# Fitting a minibinder to a helical site on a Streptomyces integrase

How do you cover a surface that is both oily and positively charged? This site on a Streptomyces integrase mixes leucines and aromatic rings with arginines and a lysine. A binder has to shield the nonpolar groups from water while leaving each charge either solvated or paired.

Target sequence: MDRHRIPDDLLAAQTAWYVTYERLVSVQHTGAAVHRRHLLALSRRIAAHPFWETPAGTPAARVELKEIGRRLAARDAAP

Starting minibinder, 76 residues: LEKSAKEVLREILNRADKKGVKALKKRNARLIKEVLEESDNQEDIDLALPLHKAQFQSESEEEFEEAAKRVLEAAD

Co-folded model of the target and the binder:
């Protein structure tokens, strides 16, 4: 419904952002500096994505991206 | 007596109200990024990480300030 307007690479980056964030907050600390740098690189890639310069790149699309990315990341990290 | 990472970041967050929303985000983003990239202090990192999430996920300065306040209060 909403995914066909958000580029696949942007959605993947947002999903990876949540996966990386959850790894950093878990009790698993191996490679934490690498993961922190990866998180920051993902933040930069998402913020600089050309999609936000298009008419579809609205504030509502930013909220939608976060919702979909959170859901996809949660499916991969099921409790 | 001791300055915690919480107190340092709180002071930075409190200073920006006169300079507008974008100046606040830029200043705090630089400090948070530097802690995450370079600090060896796990207490600072544990605070900076959720603050980065608040900054990255917020759509307005007001949303960021509310989320950051919750992070700082929870760190008590």
């Amino acid at each position: 419904m909403d995914r066909h307007r958000i580029p696949d690479d942007l959605l993947a980056a947002q999903t990876a952002w949540y996966v990386t964030y959850e790894r950093l907050v878990s009790v698993q600390h191996t490679g934490a500096a690498v993961h922190r740098r990866h998180l920051l690189a993902l933040s930069r890639r998402i913020a600089a994505h050309p999609f936000w310069e298009t008419p579809a790149g609205t504030p509502a699309a930013r909220v939608e991206l976060k919702e979909i990315g959170r859901r996809l990341a949660a499916r991969d990290a099921a409790p | 007596l001791e300055k915690s990472a919480k107190e340092v970041l709180r002071e930075i967050l409190n200073r920006a109200d006169k300079k507008g929303v974008k100046a606040l985000k830029k200043r705090n983003a630089r400090l948070i990024k530097e802690v995450l990239e370079e600090s060896d202090n796990q207490e600072d990192i544990d605070l900076a990480l959720p603050l980065h999430k608040a900054q990255f996920q917020s759509e307005s300065e007001e949303e960021f300030e509310e989320a950051a306040k919750r992070v700082l209060e929870a760190a008590d």

Every structure and effect described here is computed rather than measured, and rests on how a predictive model rates the interface. Each mutant is compared with the parent sequence, the best design so far, and its mutations carry forward only if it does better. Target residues are identified as such; all others belong to the binder.

## 1. K53R, Q57R and E59Q

On helix 3, K53 lies against target W17 and Y21, while Q57 hydrogen-bonds to target Y18 and makes a backbone hydrogen bond with target K66. In the following loop, E59 forms a salt bridge with that lysine. Does this mutant lose affinity?

Yes, predicted affinity falls sharply, and no reliable pose emerges. Adding an arginine and removing an acid near target K66 plausibly turns attraction into repulsion. The starting design remains the parent sequence.

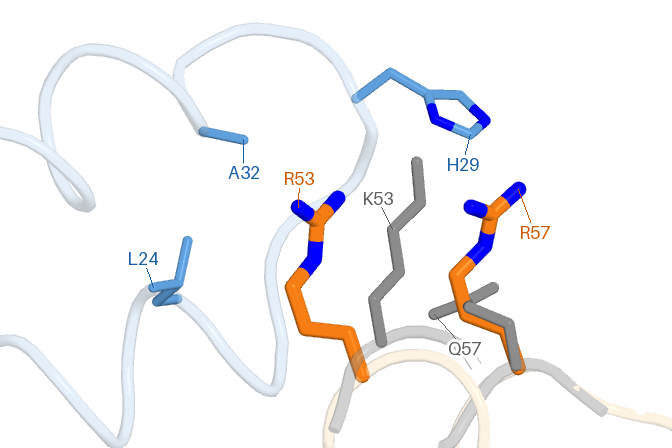
K53R and Q57R with target L24, H29 and A32, the old binder laid onto the new pose (old side chains gray, new ones orange, target residues blue). Each close-up shows one of several predicted models, with close polar atoms joined by dashes; the text counts only contacts that most of the models share.

## 2. L1M and F56M

L1 has no lasting contact with the target, whereas F56 on helix 3 nestles against target W17, S43 and I46. Do these methionines raise binding?

They don't; they lower predicted binding. The binder sits differently, with M1 still free and M56 only grazing target V25. A flexible chain may be a poor substitute for the flat ring at 56, although the two mutations are not tested separately.

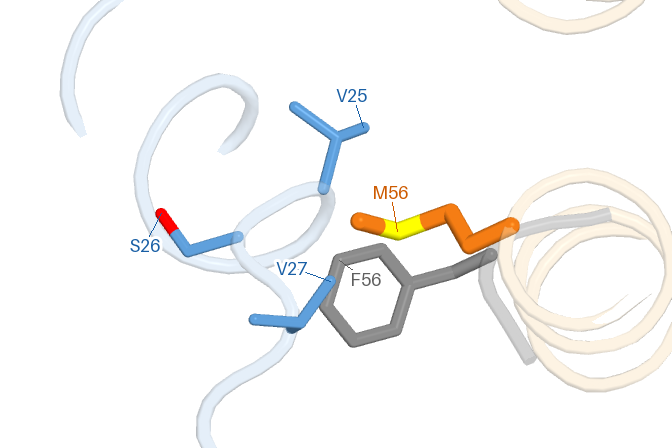
F56M with target V25, S26 and V27, the old binder overlaid on the new pose.

## 3. L36V, L49R and H52M

L36 on helix 2 touches target R36 and L40, with a backbone hydrogen bond to the former. On helix 3, L49 meets target Y21 and L24, and H52 rests on target L39 and L40 while hydrogen-bonding to target S43. Is this mutant an improvement?

No, it is a large predicted regression, with no dependable pose. Arginine brings charge to a nonpolar patch and methionine gives up histidine's hydrogen bond, either of which could contribute.

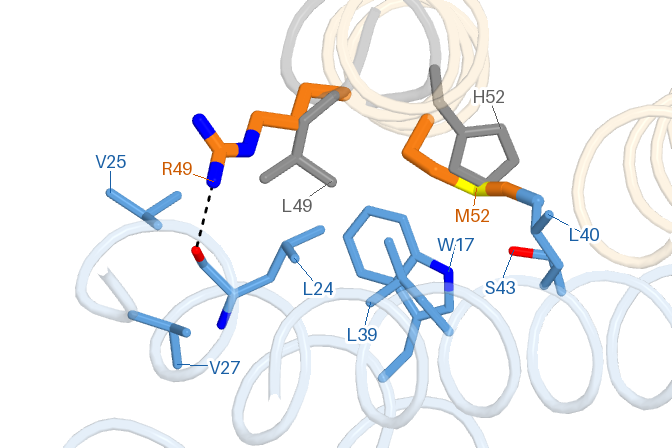
H52M and L49R with target W17, L24, L39, L40 and S43.

## 4. S39Q, F56D and Q57R

The loop residue S39 brushes target R36, F56 covers target W17 and I46, and Q57 bonds to target Y18 and K66. Is this a stronger binder than the parent sequence, or a weaker one?

A far weaker one is predicted, and its placement is uncertain. Aspartate is costly to bury against nonpolar side chains, and R57 may be repelled by target K66.

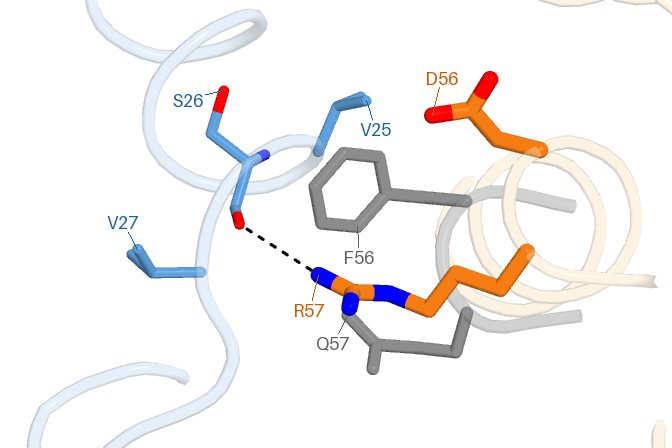
F56D and Q57R with target V25, S26 and V27, the old binder overlaid on the new pose.

## 5. S39E, H52I and F56L

S39 lies at the edge of target R36, while H52 and F56 together cover target W17, L39, L40, S43 and I46. Is affinity lost here?

Yes, the computed loss is large, and no clear binding mode remains. Both replacements for the rings are hydrophobic, which suggests that oiliness alone cannot stand in for their shapes and H52's hydrogen bond.

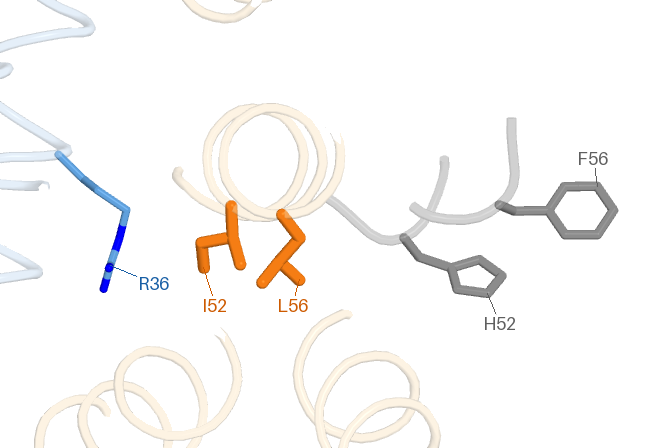
H52I and F56L with target R36, the old binder superimposed on the new pose.

## 6. I45M and L49V

Early in helix 3, I45 leans on target R36, and one turn later L49 spans target Y21 and L24. Does this pair of mutations raise binding?

It doesn't; modelled binding drops. The binder shifts, M45 now meets target L39 and L40, and V49 retains only target L24. Lengthening one side chain while shortening its neighbor may alter how the helix seats.

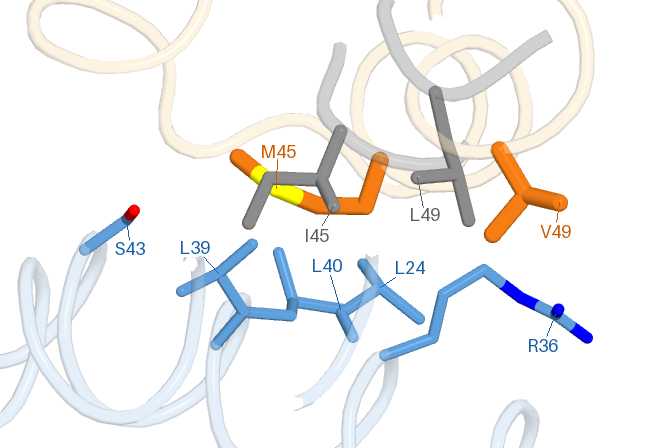
L49V and I45M with target L24, R36, L39 and L40, the old binder overlaid on the new pose.

## 7. I45W and Q57I

I45 contacts target R36, and Q57 supplies hydrogen bonds to target Y18 and K66. Does this more hydrophobic mutant represent an improvement?

No, the prediction is a regression. W45 still touches target R36, and E59 gains contact with target V63. I57 keeps the backbone bond with target K66 and rests against target Y18, but cannot hydrogen-bond to its hydroxyl. That loss is a likely cost, though tryptophan's bulk may also matter.

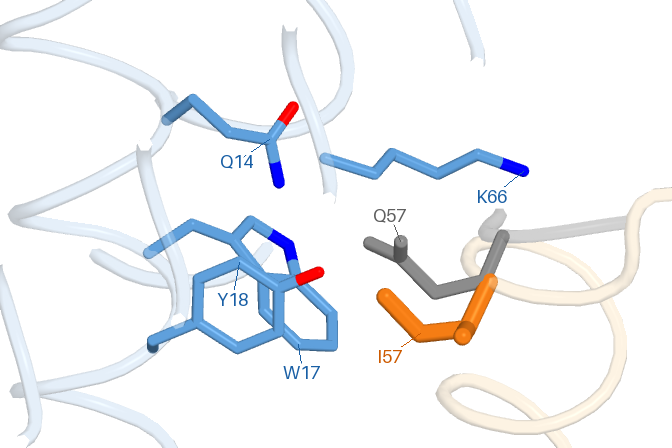
Q57I with target Q14, W17, Y18 and K66.

## 8. L49M and Q57R

L49 sits against target Y21 and L24, and Q57 engages target Y18 and K66. Which better describes this mutant, stronger or weaker than the parent sequence?

Much weaker, in the prediction, with no trustworthy pose. Leucine to methionine is usually mild, so suspicion falls on the positive charge near target K66, but leucine's branched shape could be just as important.

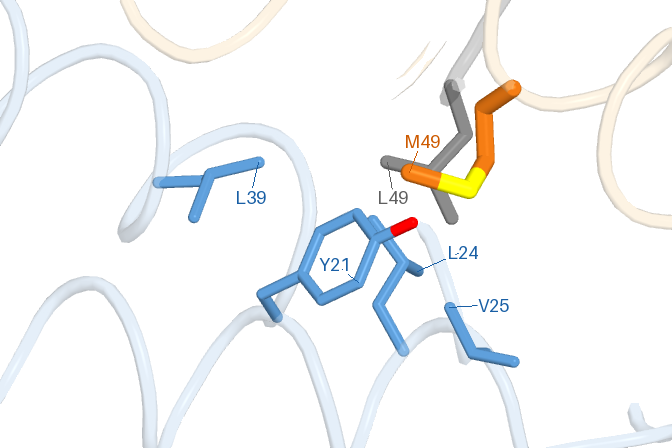
L49M with target Y21, L24, V25 and L39.

## 9. N41D, P50A and E59D

N41, in a loop, makes no consistent contact. P50 on helix 3 skims target Y21, and E59 pairs with target K66. Does this mutant lose affinity?

Yes, predicted affinity is lost. Yet D41 remains free, A50 still skims target Y21, and D59 keeps the salt bridge. Elsewhere, F56 gains a backbone hydrogen bond with target R62, and L49 lets go of target Y21. These contacts do not clearly explain the decline.

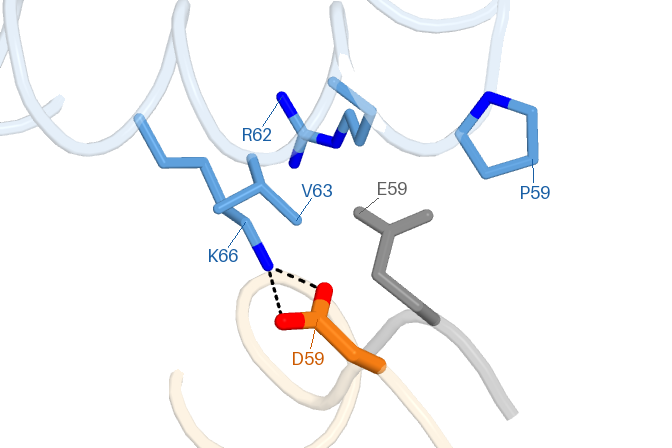
E59D with target P59, R62, V63 and K66.

## 10. I45V, P50L and F56L

I45 rests on target R36, P50 lightly meets target Y21, and F56 fits against target W17, S43 and I46. Would you say these mutations raise binding?

They don't; computed binding is far lower, and the pose is unresolved. Smaller side chains at 45 and 56 may loosen the fit toward both ends of the helix.

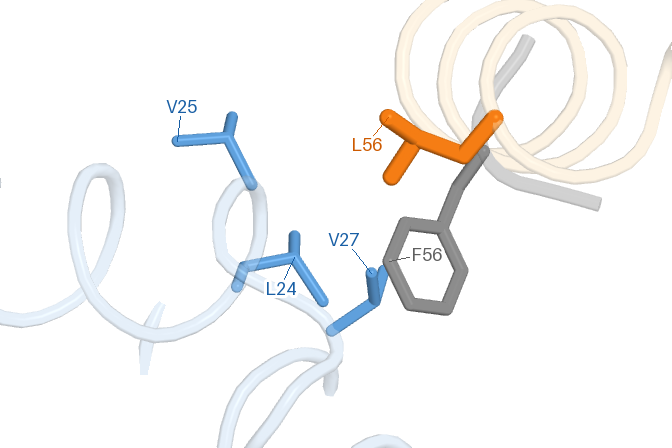
F56L with target L24, V25 and V27, the old binder superimposed on the new pose.

## 11. K33I and L49M

K33 on helix 2 lies against target L40, and L49 against target Y21 and L24. Is this mutant an improvement in binding?

No, a severe regression is predicted, without a reliable pose. Isoleucine branches close to the backbone and may not mimic lysine's long stem. L49M also appears in mutant 8, so it may be less conservative than it looks.

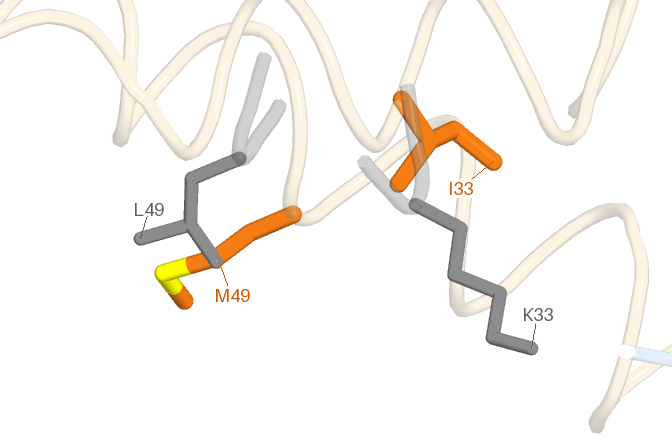
L49M and K33I, with the old binder laid onto the new pose.

## 12. P50I, F56N and Q57W

P50 hardly reaches target Y21, F56 presses on target W17 and I46, and Q57 bonds to target Y18. Should we expect a stronger binder or a weaker one?

A much weaker one, according to the model, which cannot place it with confidence. The mutations put a polar group where a ring sits and a bulky ring where an amide sits, probably mismatching both patches.

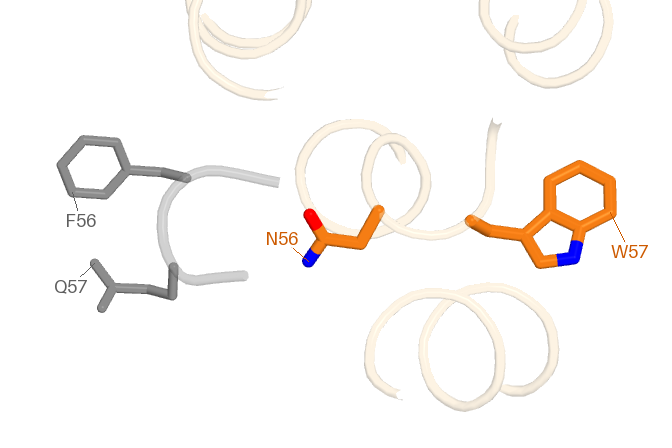
F56N and Q57W, with the old binder overlaid on the new pose.

## 13. L36N, S39D and F56A

L36 lies across target R36 and L40, S39 grazes that arginine, and F56 contacts target W17, S43 and I46. Does affinity fall?

Yes, predicted affinity falls steeply, leaving no well-defined pose. Stripping nonpolar surface from both contacting helices likely costs more than an acid near target R36 could repay.

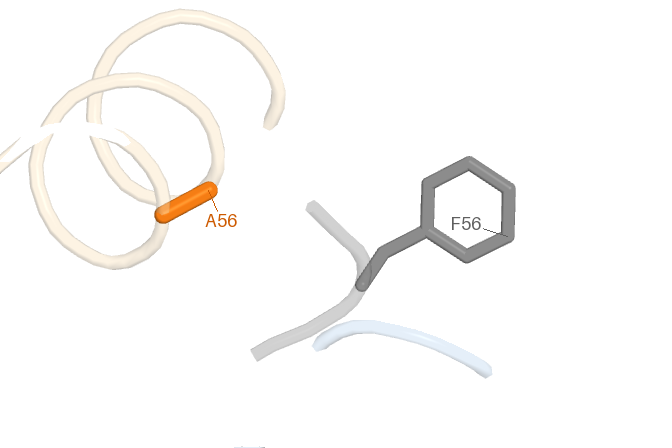
F56A, with the old binder superimposed on the new pose.

## 14. L49F, F56W and Q57I

Along helix 3, L49 touches target Y21 and L24, F56 meets target W17 and I46, and Q57 bonds to target Y18. Do these mutations raise binding?

They don't; they greatly lower it in the prediction, and the contacts are uncertain. Larger rings may crowd the interface, while isoleucine again removes a hydrogen-bonding side chain.

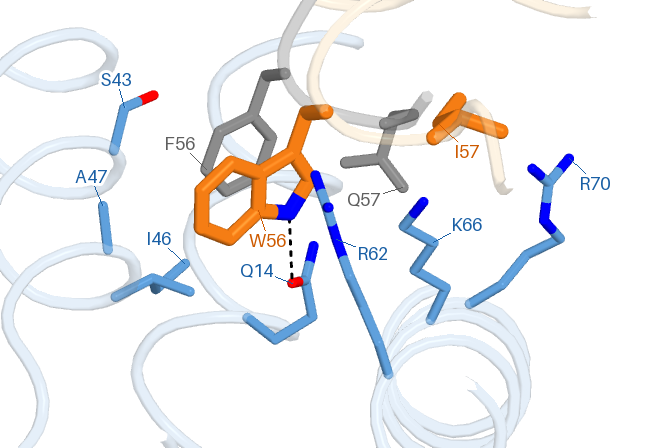
F56W and Q57I with target Q14, S43, I46, K66 and R70.

## 15. E37L, L49Y and F56V

E37 on helix 2 touches target L40, L49 covers target Y21 and L24, and F56 adjoins target W17, S43 and I46. Does this combination improve on the parent sequence?

No, it is a major computed regression, with no convincing pose. Tyrosine may be too large at 49 and valine too small at 56, and the binder also loses an acid facing a basic site.

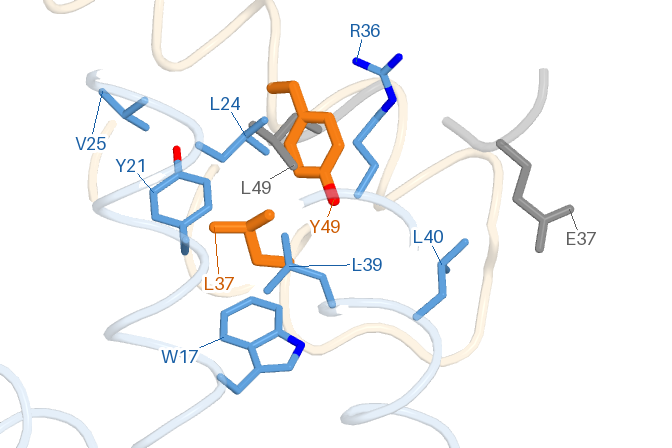
L49Y and E37L with target Y21, L24, R36 and L40.

## 16. S39N and F56D

S39 makes only glancing contact with target R36, while F56 lies against target W17, S43 and I46. Is the mutant stronger or weaker?

It is predicted to be far weaker, and its position is unsettled. As in mutant 4, trading a nonpolar ring for a small charged group is the likeliest cause, although position 39 changes both times.

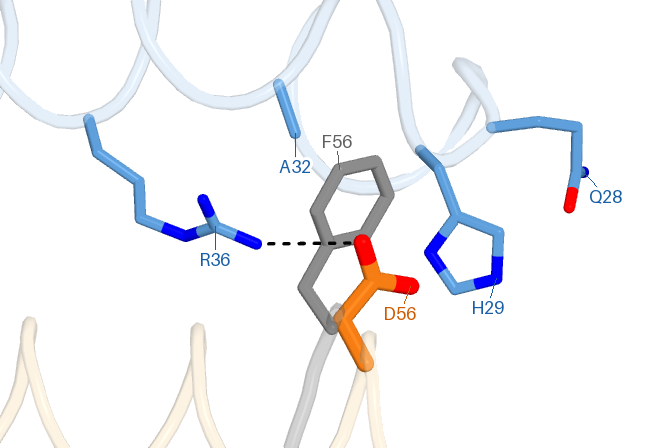
F56D with target Q28, H29, A32 and R36, the old binder overlaid on the new pose.

## 17. F56H and Q57E

F56 touches target W17, S43 and I46, and Q57 bonds to target Y18 and K66. Does this mutant lose affinity?

No, it gains predicted affinity and becomes the parent sequence. H56 stays against target W17 and I46 and hydrogen-bonds to target Q14. E57 keeps the hydrogen bond to target Y18, lies against target Y18 and K66, and adds a salt bridge with target R70. E59 also picks up target V63. Histidine probably preserves enough of the ring's shape while glutamate complements the nearby positive charges.

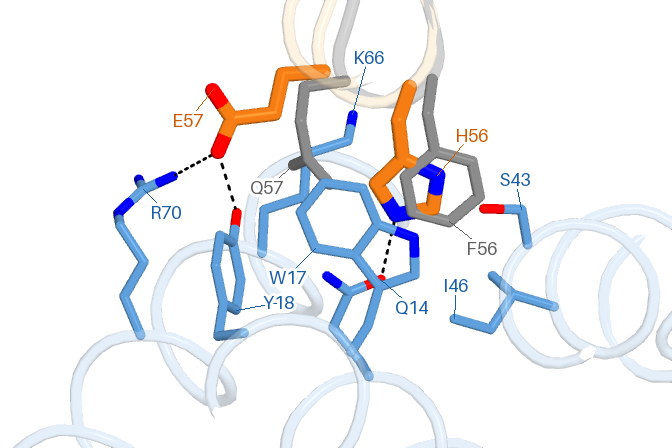
F56H and Q57E with target Q14, W17, Y18, I46, K66 and R70.

## 18. N28A, D46K and H56F

Neither N28 on helix 2 nor D46 on helix 3 steadily touches the target. H56 bonds to target Q14 and rests on target W17 and I46. Is this mutant an improvement?

Yes, a large predicted improvement, and all three mutations are kept. A28 and K46 make no lasting contact, while F56 fits against target Q14, W17, S43 and I46. S39 and E57 gain backbone hydrogen bonds with target R36 and K66, respectively, and K33 no longer sits close to the like charge of target R44. L49 loses its packing against target Y21, as does E57 against target K66. Phenylalanine may fill its niche better, and alanine and lysine may stabilize their helices, but these contributions cannot be separated.

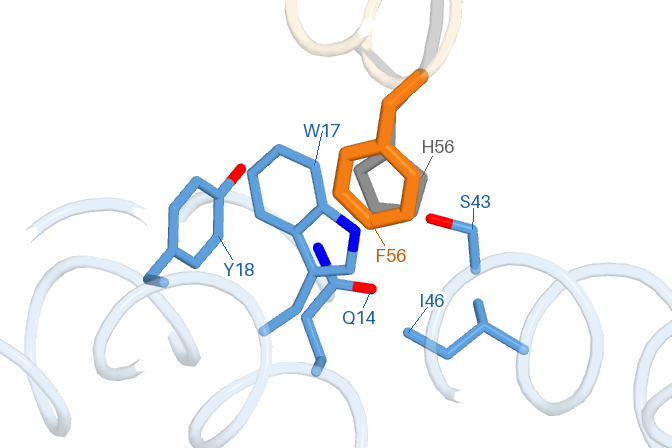
H56F with target Q14, W17, Y18, S43 and I46.

## What this target wants from a binder

Mutant 18 is the best design overall, with a confidently modelled interface and far better predicted binding than the start. Because position 56 returns to phenylalanine, its net mutations are N28A, D46K and Q57E.

Final sequence: LEKSAKEVLREILNRADKKGVKALKKRAARLIKEVLEESDNQEDIKLALPLHKAQFESESEEEFEEAAKRVLEAAD

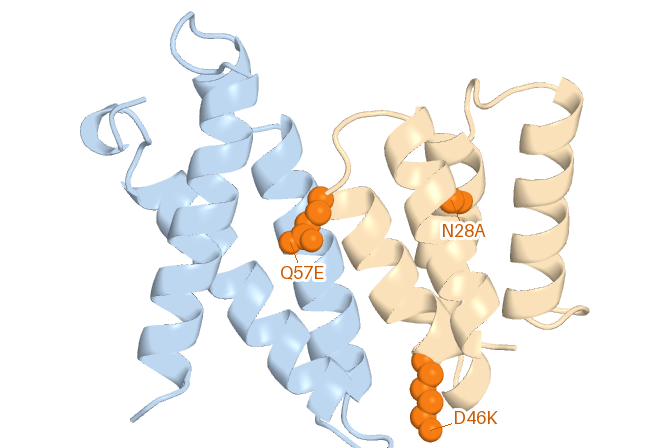
The whole final complex, with the target pale blue, the binder pale orange and side chains that differ from the start as orange spheres.

The predictions favor a closely fitted core on helix 3. Phenylalanine suits position 56, against target W17 and I46, and histidine is tolerated there alongside E57. H52 combines ring packing with a hydrogen bond to target S43, and K53 lies along target W17 and Y21. Branched nonpolar side chains complete the core: L49 on target L24, I45 on target R36, and helix 2's L36 on target R36 and L40.

Around that core, the predictions favor glutamates facing positive charges: E37 with target R44, E59 with target K66, and E57 with target R70 and the hydroxyl of target Y18.

Since every mutant carries several mutations, the warnings are inferences. The predictions disfavor designs with a nonaromatic or oversized residue at 56, arginine or a hydrophobic residue at 57, or any of the tested replacements for L49 and H52. They favor preserving the shape of the core and pairing the charges at its rim.